# A two-helix minibinder for the PCI domain of eIF3 subunit C

The target was the PCI domain of eukaryotic translation initiation factor 3 subunit C from Chaetomium globosum: FHMHINLELLECVYLTCSMLLEIPLLAQIGSSPDIKKRVISKTYRRMLEYHERQIFTGPPENTRDHVMQASKALAAGEWKKATHFIHSIKIWDLMPSSEEIKAMLAKQIQEEGLRTYLFTYAPFYDTLAIETLSTMFELDSVKVSAVVSKMISHEELAAALDQVTKTVIFRKGVE

The starting design was a 63-residue minibinder: SEEEKEEFLEFFRELRKEMIAEADEELAKRPSKDSRKERRAFERFKSLVQAILDVIARAFGRS

Backbone model:
Amino acid sequence: FHMHINLELLECVYLTCSMLLEIPLLAQIGSSPDIKKRVISKTYRRMLEYHERQIFTGPPENTRDHVMQASKALAAGEWKKATHFIHSIKIWDLMPSSEEIKAMLAKQIQEEGLRTYLFTYAPFYDTLAIETLSTMFELDSVKVSAVVSKMISHEELAAALDQVTKTVIFRKGVE
Amino acid sequence: SEEEKEEFLEFFRELRKEMIAEADEELAKRPSKDSRKERRAFERFKSLVQAILDVIARAFGRS
């Protein structure tokens, strides 16, 4: 009995953390025929390979199905859907203080969703207001500015932050 | 029981070690020039894994 809970918790934590690692990374890398070679987490890669071989996909039935659906949603910038799929994994409800765990996961999904969105959609914007991102991801403007500033300083995002207008200004033609 | 709580805490510590070691081994196979993005993401991953496991461990420590 405890063995089954421990194994399910192991898989749940591992795959959830792997999703939060891999989805923003893959968005940052962009389109590539070798994209699966860039996946770092072996367990996450095995999940991806399993789902490629599925002929029929019904409602999520297990941790891997939930994380796969959350991954697809997160990659599309749909952080609410991703959060719902992760929160629906029943092992969290068996934990003490499950609401604290779920709340922390939701905040991580919101932040990584913001990062994923910027990696994916930056080429389509000349400018983007901080308030628009704040509303979209339900993060306060200070947090959004901090995330964007860090991405710029790490050379992950070719942009500048205009603090007067509170706007992200994207540089075009920079790789 | 206290022994069961200690077993869960040790389980979480081992889980963290395995997750970090697996990713570290995978990155070690790659040329550093071709994996800068992956290595930066790995640094964020280590912080995330620690944060999640700390919340879980704290939850068990309160019971």

The site was mostly helical. Target Leu9, Leu10, Val13, Cys17 and Leu21 formed a nonpolar stretch, with Met95, Pro96 and Met104 alongside. Toward one end lay target Arg38, Ile40, Glu112, Arg115 and His154. The binder laid two helices, joined by a loop, across this surface.

All structures here were computed, as was every verdict on whether binding rose, fell or held; nothing was measured. Each mutant was made from the best design so far, the current lead, and compared with it.

## The loop and the second helix

We begin with binder Asp34 to Lys, Ile56 to Val and Arg62 to Trp. Predicted affinity was about maintained, and the starting design remained the lead. Position 34 only grazed target Arg38 either way, the shorter Val56 drew back from target Met95, and Trp62 gave up a salt bridge to target Glu100 without finding a steady partner. These contacts seemed to matter little.

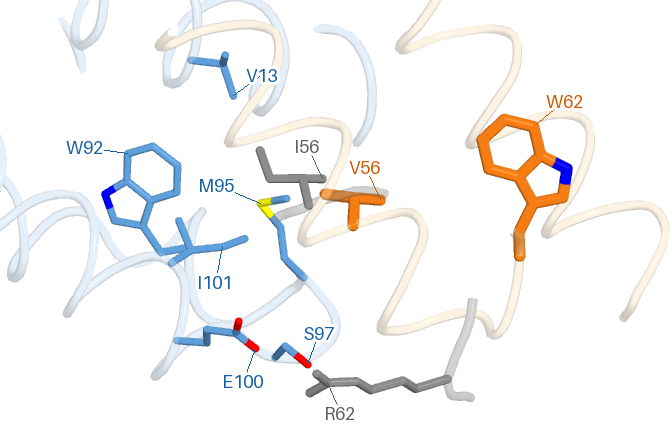
Ile56 to Val and Arg62 to Trp near target Met95, Glu100 and Ile101, with old side chains in gray, new ones in orange and target residues in blue. The close-ups each come from a single predicted structure, whose polar contacts are dashed; the description keeps to bonds found in a majority of the models.

The Ala41 to Gln mutant was modelled as an improved binder. Alanine had simply rested against target Leu25. Glutamine lay against target Leu21 and Pro24 and hydrogen-bonded to the target's Leu20 backbone, Glu112 and Arg115, while binder Arg40 gained a hydrogen bond to target His154. A long, neutral side chain that both donates and accepts hydrogen bonds apparently suited this mixed pocket. Gln41 was carried forward.

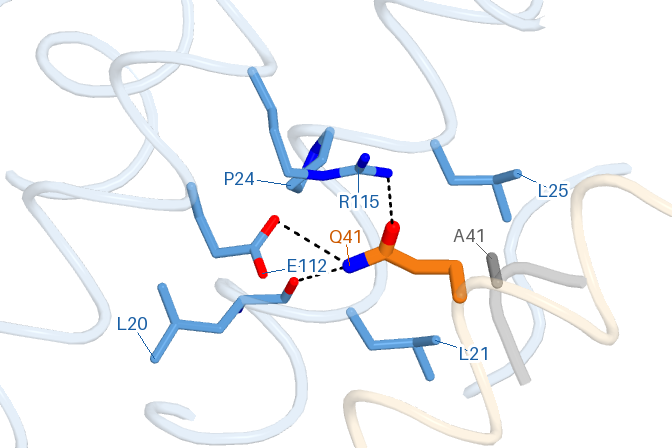
Ala41 to Gln among target Leu20, Leu21, Pro24, Leu25, Glu112 and Arg115.

## The central face and its polar borders

With Phe11 to Asp, Leu15 to Arg and Val49 to Leu, the predicted interaction suffered badly. Asp11 hydrogen-bonded to target Asn6 but left Leu10, Arg15 lost target Val13, and Leu49 stayed on target Cys17. The binder shifted, and its Phe8 and Phe12 lost nonpolar contacts. Charge on a greasy face was a plausible cause, though this mutant could not separate the substitutions.

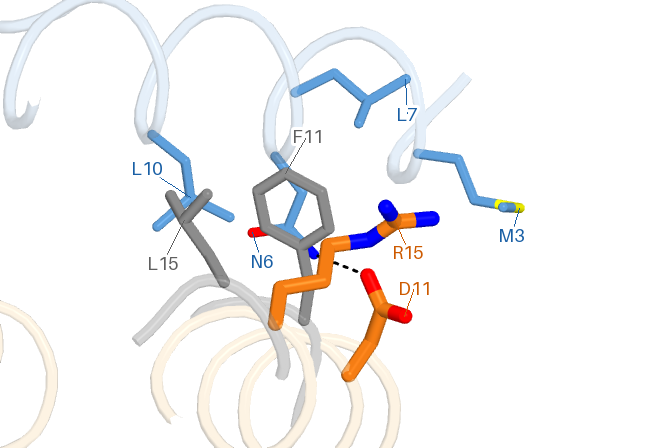
Leu15 to Arg and Phe11 to Asp near target Met3, Asn6, Leu7 and Leu10, with the old binder laid onto the new pose.

For Ala51 to Arg, computed affinity worsened. Alanine had sat against target Met104, whereas arginine hydrogen-bonded to target Gln108. An exposed hydrogen bond competes with water, and this one probably did not repay the loss of a close nonpolar fit.

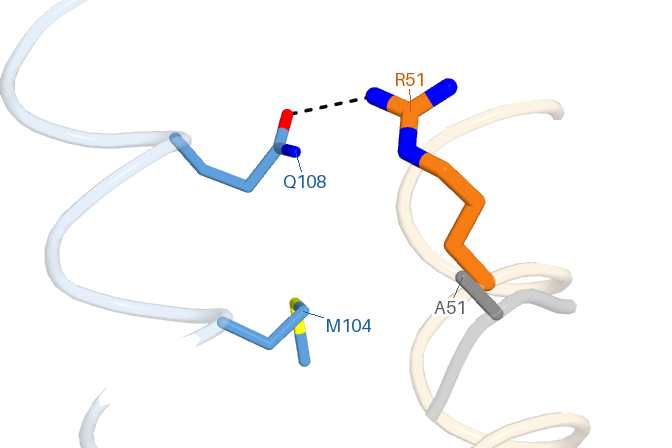
Ala51 to Arg beside target Met104 and Gln108.

The mutant combining Glu22 to Asp, Glu26 to Lys and Gln41 to Ser was predicted to be a severely compromised binder. It could not be placed reliably on the target. In the current lead, Glu22 hydrogen-bonded to target Tyr14, Glu26 lay against target Ile40, and Gln41 bridged its pocket. Serine was probably too short to do glutamine's job, but the other substitutions may have contributed.

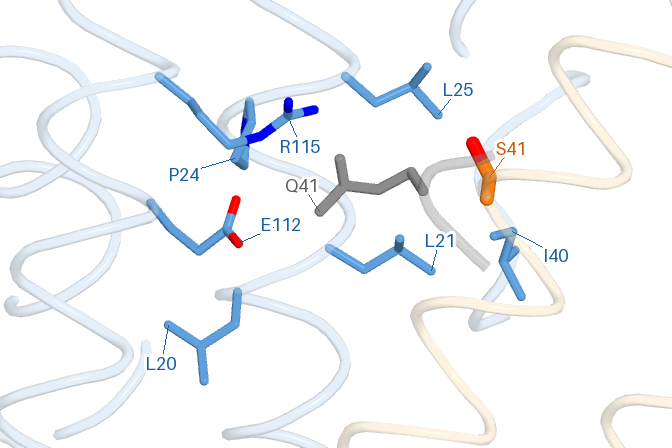
Gln41 to Ser, shown with target Leu20, Leu21, Pro24, Glu112 and Arg115.

The modelled interaction suffered with Leu48 to Phe. The ring kept leucine's contacts with target Cys17, Leu20 and Gln108 and added Leu21 and Glu112. However, the binder moved, and its Phe8, Phe11 and Phe12 lost contacts with target Leu9, Leu10 and Val13, respectively. Extra bulk in the centre seems to have dislodged the first helix.

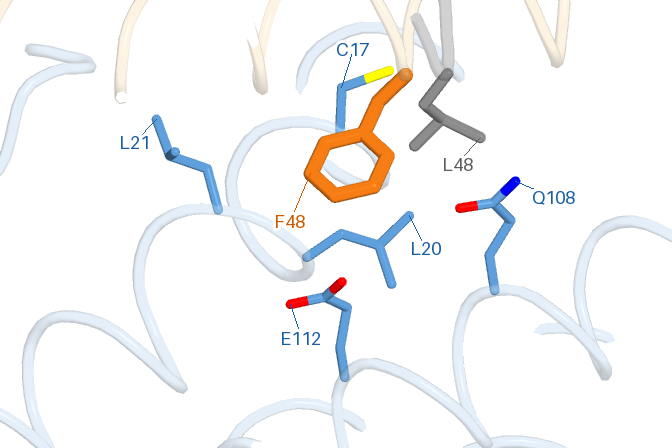
Leu48 to Phe among target Cys17, Leu20, Leu21, Gln108 and Glu112.

Next came Arg44 to Gln, and predicted affinity fell sharply. Arginine had formed salt bridges with target Glu111 and Glu112 and lain against target Arg115, despite their like charges. With glutamine, no dependable binding arrangement emerged. This lone substitution suggested that the patch needed arginine's reach, its charge, or both.

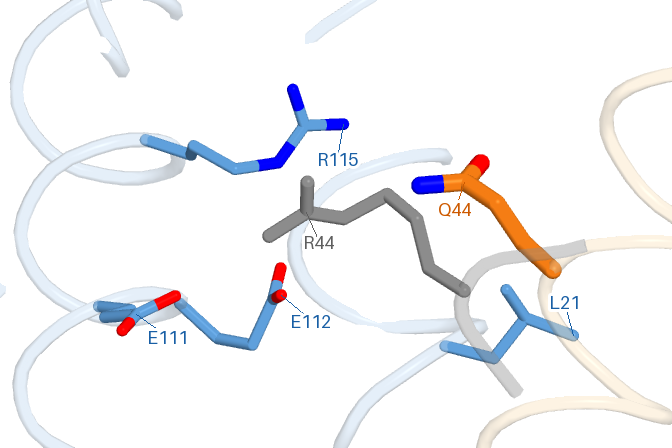
Arg44 to Gln, shown with target Leu21, Glu111, Glu112 and Arg115.

The mutant with Phe42 to Ala, Phe45 to Leu and Val49 to Leu behaved as an improved binder in the calculations. Position 42 still only brushed target Leu21, Leu45 kept target Cys17 and Leu21, and Leu49 kept Cys17. Binder Glu22 gained a hydrogen bond to the target's Lys42 backbone. Redistributing bulk may have let the helices settle better, but such similar contacts explained little. All three substitutions entered the current lead.

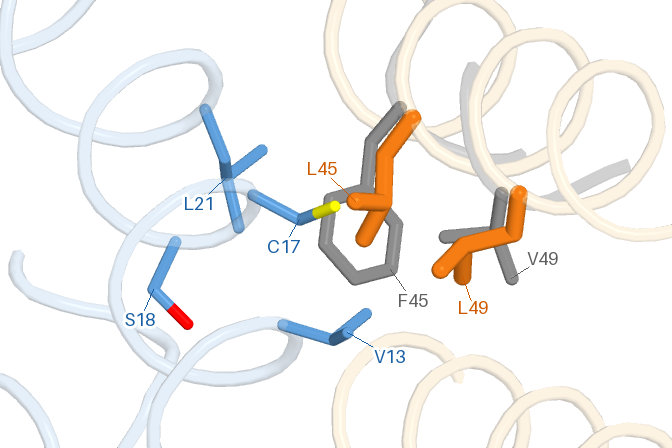
Phe45 to Leu and Val49 to Leu facing target Val13, Cys17, Ser18 and Leu21.

## Around the turn between the helices

The predicted interaction suffered greatly under Glu22 to Tyr, Glu38 to Asn and Arg44 to His, leaving no convincing complex. In the current lead, Glu22 hydrogen-bonded to target Tyr14 and the Lys42 backbone, Glu38 paired with target Arg38, and Arg44 with target Glu111 and Glu112. Histidine is shorter than arginine and mostly neutral, so the result echoed that of Gln44, without isolating this position.

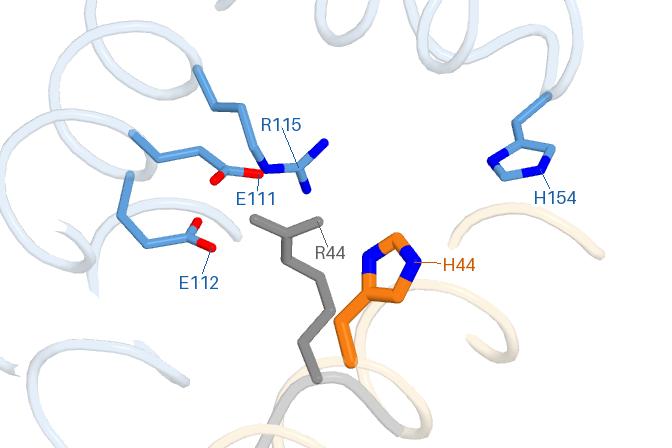
Arg44 to His near target Glu111, Glu112, Arg115 and His154, with the mutant laid onto the earlier design's pose.

With Phe11 to Asp, Glu22 to Ser and Lys37 to Phe, computed affinity was roughly maintained, and the current lead stood. Asp11 hydrogen-bonded to target Asn6, where phenylalanine had packed, and Ser22 lost glutamate's hydrogen bonds. Lys37 had touched target Gln28; Phe37 also reached target Pro24, Leu25, Phe119 and Glu156. Binder Gln41 lost some contacts and found the target's Leu21 backbone. Gains may have offset losses, but neither Phe11 nor Glu22 appeared indispensable.

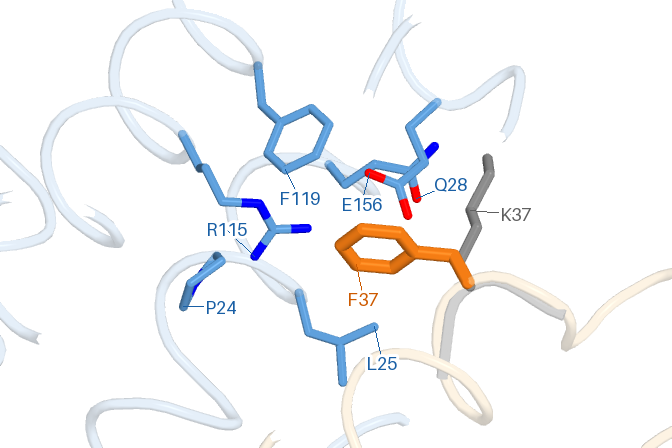
Lys37 to Phe among target Pro24, Leu25, Gln28, Phe119 and Glu156.

The mutant carrying Arg30 to Tyr, Lys37 to Phe and Val55 to Ile was modelled as a much poorer binder. Arg30 had hydrogen-bonded to the backbone of target Lys37 and Arg38, whereas tyrosine held nothing steadily. The binder shifted, and Phe37 now met target Leu25, Gln28 and Arg38. Ile55 kept valine's partners, target Glu100, Ile101 and Met104. Losing the loop's anchor was a likely cause, although added bulk at 55 could not be excluded.

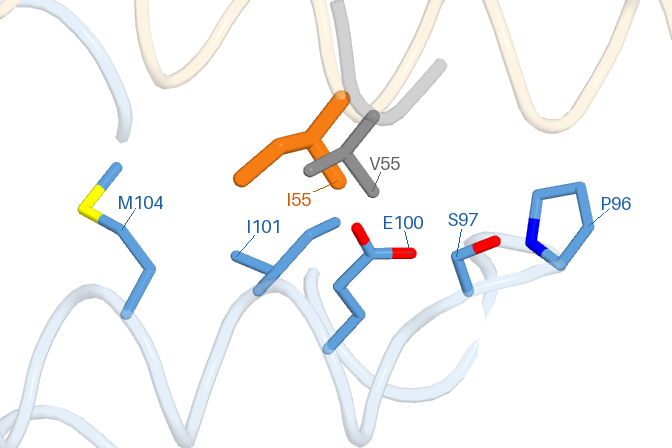
Val55 to Ile near target Pro96, Glu100, Ile101 and Met104.

The predicted interaction benefited from Lys37 to Phe, Arg40 to Lys and Phe60 to Leu. Phe37 again spread beyond target Gln28 to Pro24, Leu25, Phe119 and Glu156. Lys40 stayed on target His154 and Leu60 on target Pro96. Binder Gln41 let go of target Pro24 and Arg115 but bonded to the Leu21 backbone. The ring plausibly covered a nonpolar patch that lysine had left open, though it was never tested alone. This mutant became the current lead.

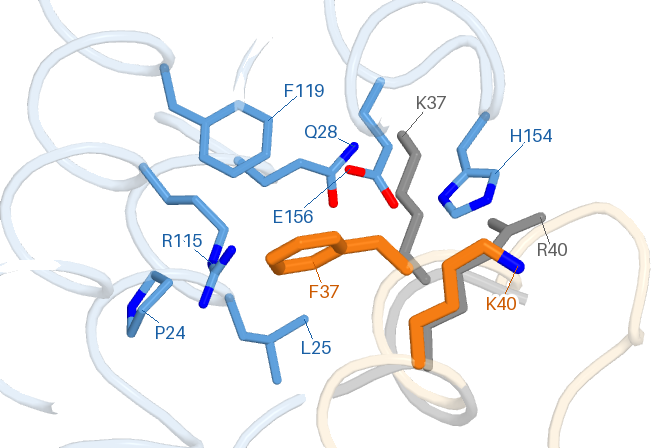
Lys37 to Phe and Arg40 to Lys with target Pro24, Leu25, Gln28, Phe119, His154 and Glu156.

## Along the nonpolar face

For Pro31 to Ala, Leu48 to Lys and Ala51 to Arg, predicted affinity dropped steeply, and no trustworthy placement was found. Pro31 had no lasting partner, but Leu48 had packed against target Cys17, Met104 and Gln108, and Ala51 against Met104. Arg51 had already fared poorly alone, and a second positive charge on this largely nonpolar surface probably added to the cost.

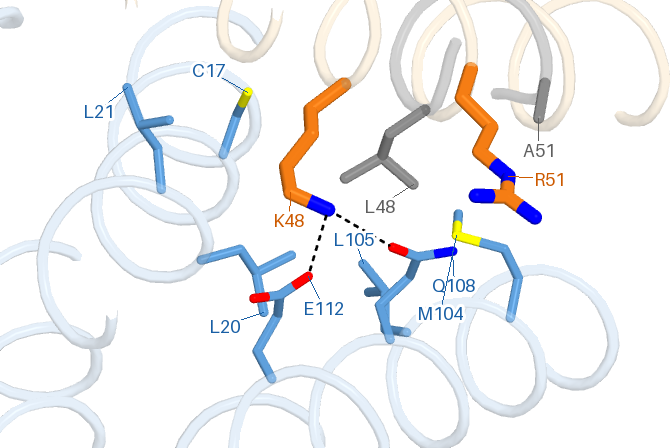
Leu48 to Lys and Ala51 to Arg, shown with target Cys17, Leu20, Met104 and Gln108.

The mutant with Leu15 to Arg, Ile52 to Leu and Ala59 to Gly behaved as a badly compromised binder in the model. Arg15 kept target Leu10 but lost Val13 and Tyr14. Leu52 extended beyond target Ile101 to Val13 and Met104, while Gly59 loosened from target Pro96. Binder Arg62 regained its salt bridge to target Glu100, but binder Phe8 and Phe12 lost packing. Blame could not be assigned from this combination alone.

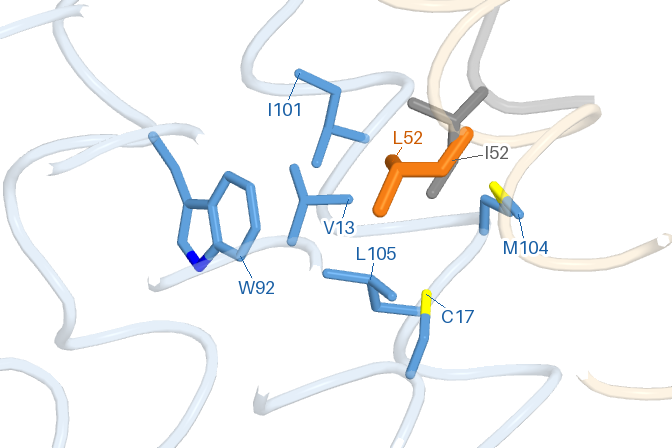
Ile52 to Leu among target Val13, Cys17, Ile101 and Met104.

With Leu15 to Arg by itself, the computed interaction suffered heavily. Arginine touched target Leu10 and Tyr14 but not Val13. Binder Phe8 came off target Pro96, and binder Phe12 off target Met95. A long, charged side chain apparently disrupted this hydrophobic cluster, which could account for much of the loss in both earlier Arg15 mutants.

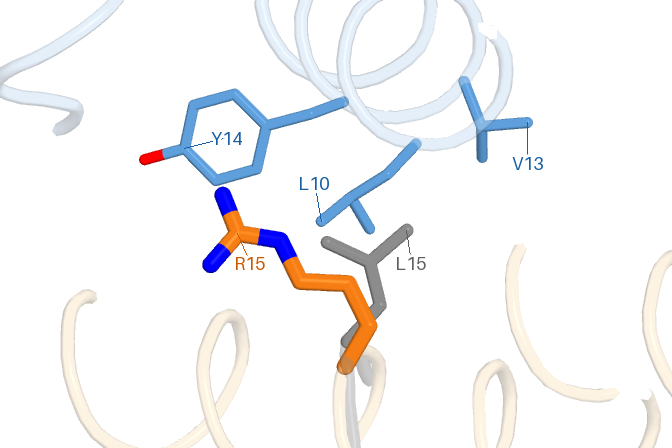
Leu15 to Arg beside target Leu10, Val13 and Tyr14.

## The helix ends and the loop

Then came Glu4 to Arg, Met19 to Phe and Lys40 to Ile, for which predicted affinity was far lower. Position 4 only skimmed target His2 either way, and Ile40 kept target His154. Methionine had touched target Tyr14; Phe19 added Cys17, Ser18 and Leu21. Meanwhile, binder Phe37 left target Pro24 and Leu25, and binder Arg36 lost its salt bridge to target Glu155. The new ring may have acted as a wedge, though its effect was not isolated.

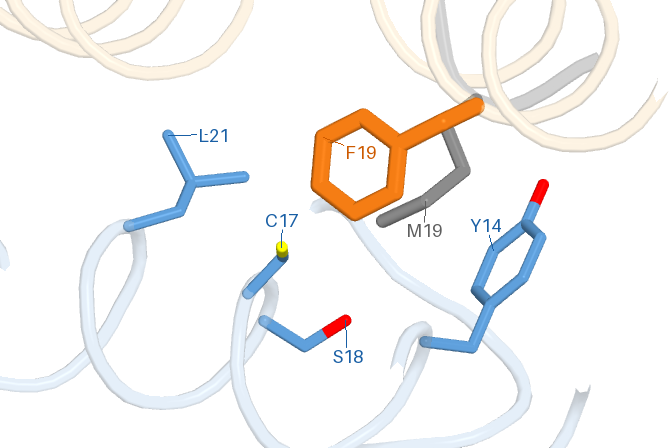
Met19 to Phe against target Tyr14, Cys17, Ser18 and Leu21.

The Leu60 to Lys mutant was predicted to be a far weaker binder, with no reliable position on the target. Both phenylalanine and leucine had packed here against target Pro96. Even so near the chain's end, a nonpolar side chain seemed to be needed.

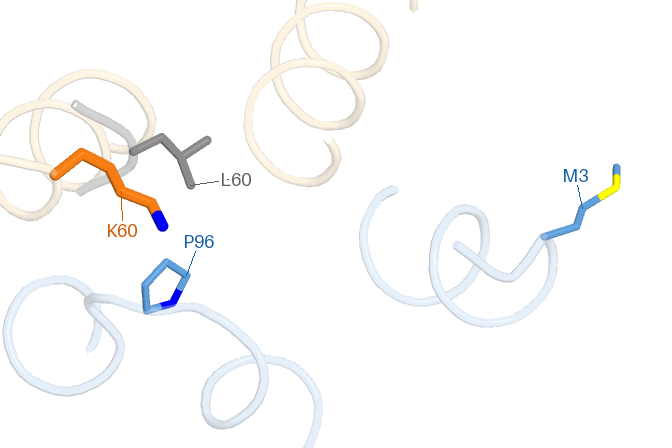
Leu60 to Lys, shown with target Met3 and Pro96.

The modelled interaction suffered severely with Ala21 to Asp, Arg30 to Leu and Asp34 to Glu, and no credible complex formed. Ala21 had no steady target contact, and Asp34 had bonded to target Arg38 through its own backbone. Leucine could not reproduce Arg30's side-chain hydrogen bonds to the backbone of target Lys37 and Arg38. That made it the likeliest cause, although it did not change alone.

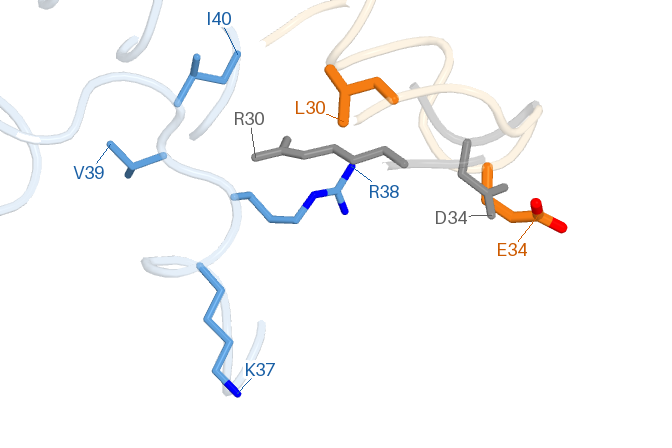
Arg30 to Leu and Asp34 to Glu near target Lys37, Arg38, Val39 and Ile40, with the mutant laid onto the earlier design's pose.

## The whole interface

The best design overall carried Lys37 to Phe, Arg40 to Lys, Ala41 to Gln, Phe42 to Ala, Phe45 to Leu, Val49 to Leu and Phe60 to Leu. It was predicted to bind far better than the start, with a confidently modelled interface.

Its sequence was: SEEEKEEFLEFFRELRKEMIAEADEELAKRPSKDSRFERKQAERLKSLLQAILDVIARALGRS

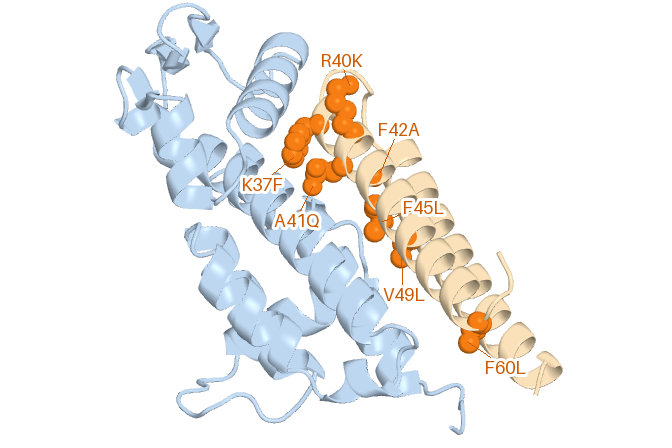
The final complex, with the target in pale blue, the binder in pale orange and side chains that differ from the start as orange spheres.

So what did this target want? The predictions favored a well-fitted nonpolar face: binder Phe8, Phe12 and Leu15 over target Leu9, Leu10 and Val13, leucines at 45, 48 and 49 around target Cys17, a small Ala51 against target Met104, and a hydrophobic residue at 60 against target Pro96.

Toward the loop, they favored long polar side chains. Binder Gln41 bonded to target Glu112 and nearby backbone. Binder Arg44 lay against target Arg115 and resisted replacement, although its salt bridges were absent from the final model. With less certainty, because they never changed alone, the predictions also favored binder Arg30 gripping the target's backbone and binder Phe37 covering target Pro24, Leu25 and Phe119.

They argued against positive charge at binder positions 15, 51 and 60, and probably 48, and against an aromatic ring at 48 and possibly 19. Added contacts helped only when the rest of the binder could stay well seated.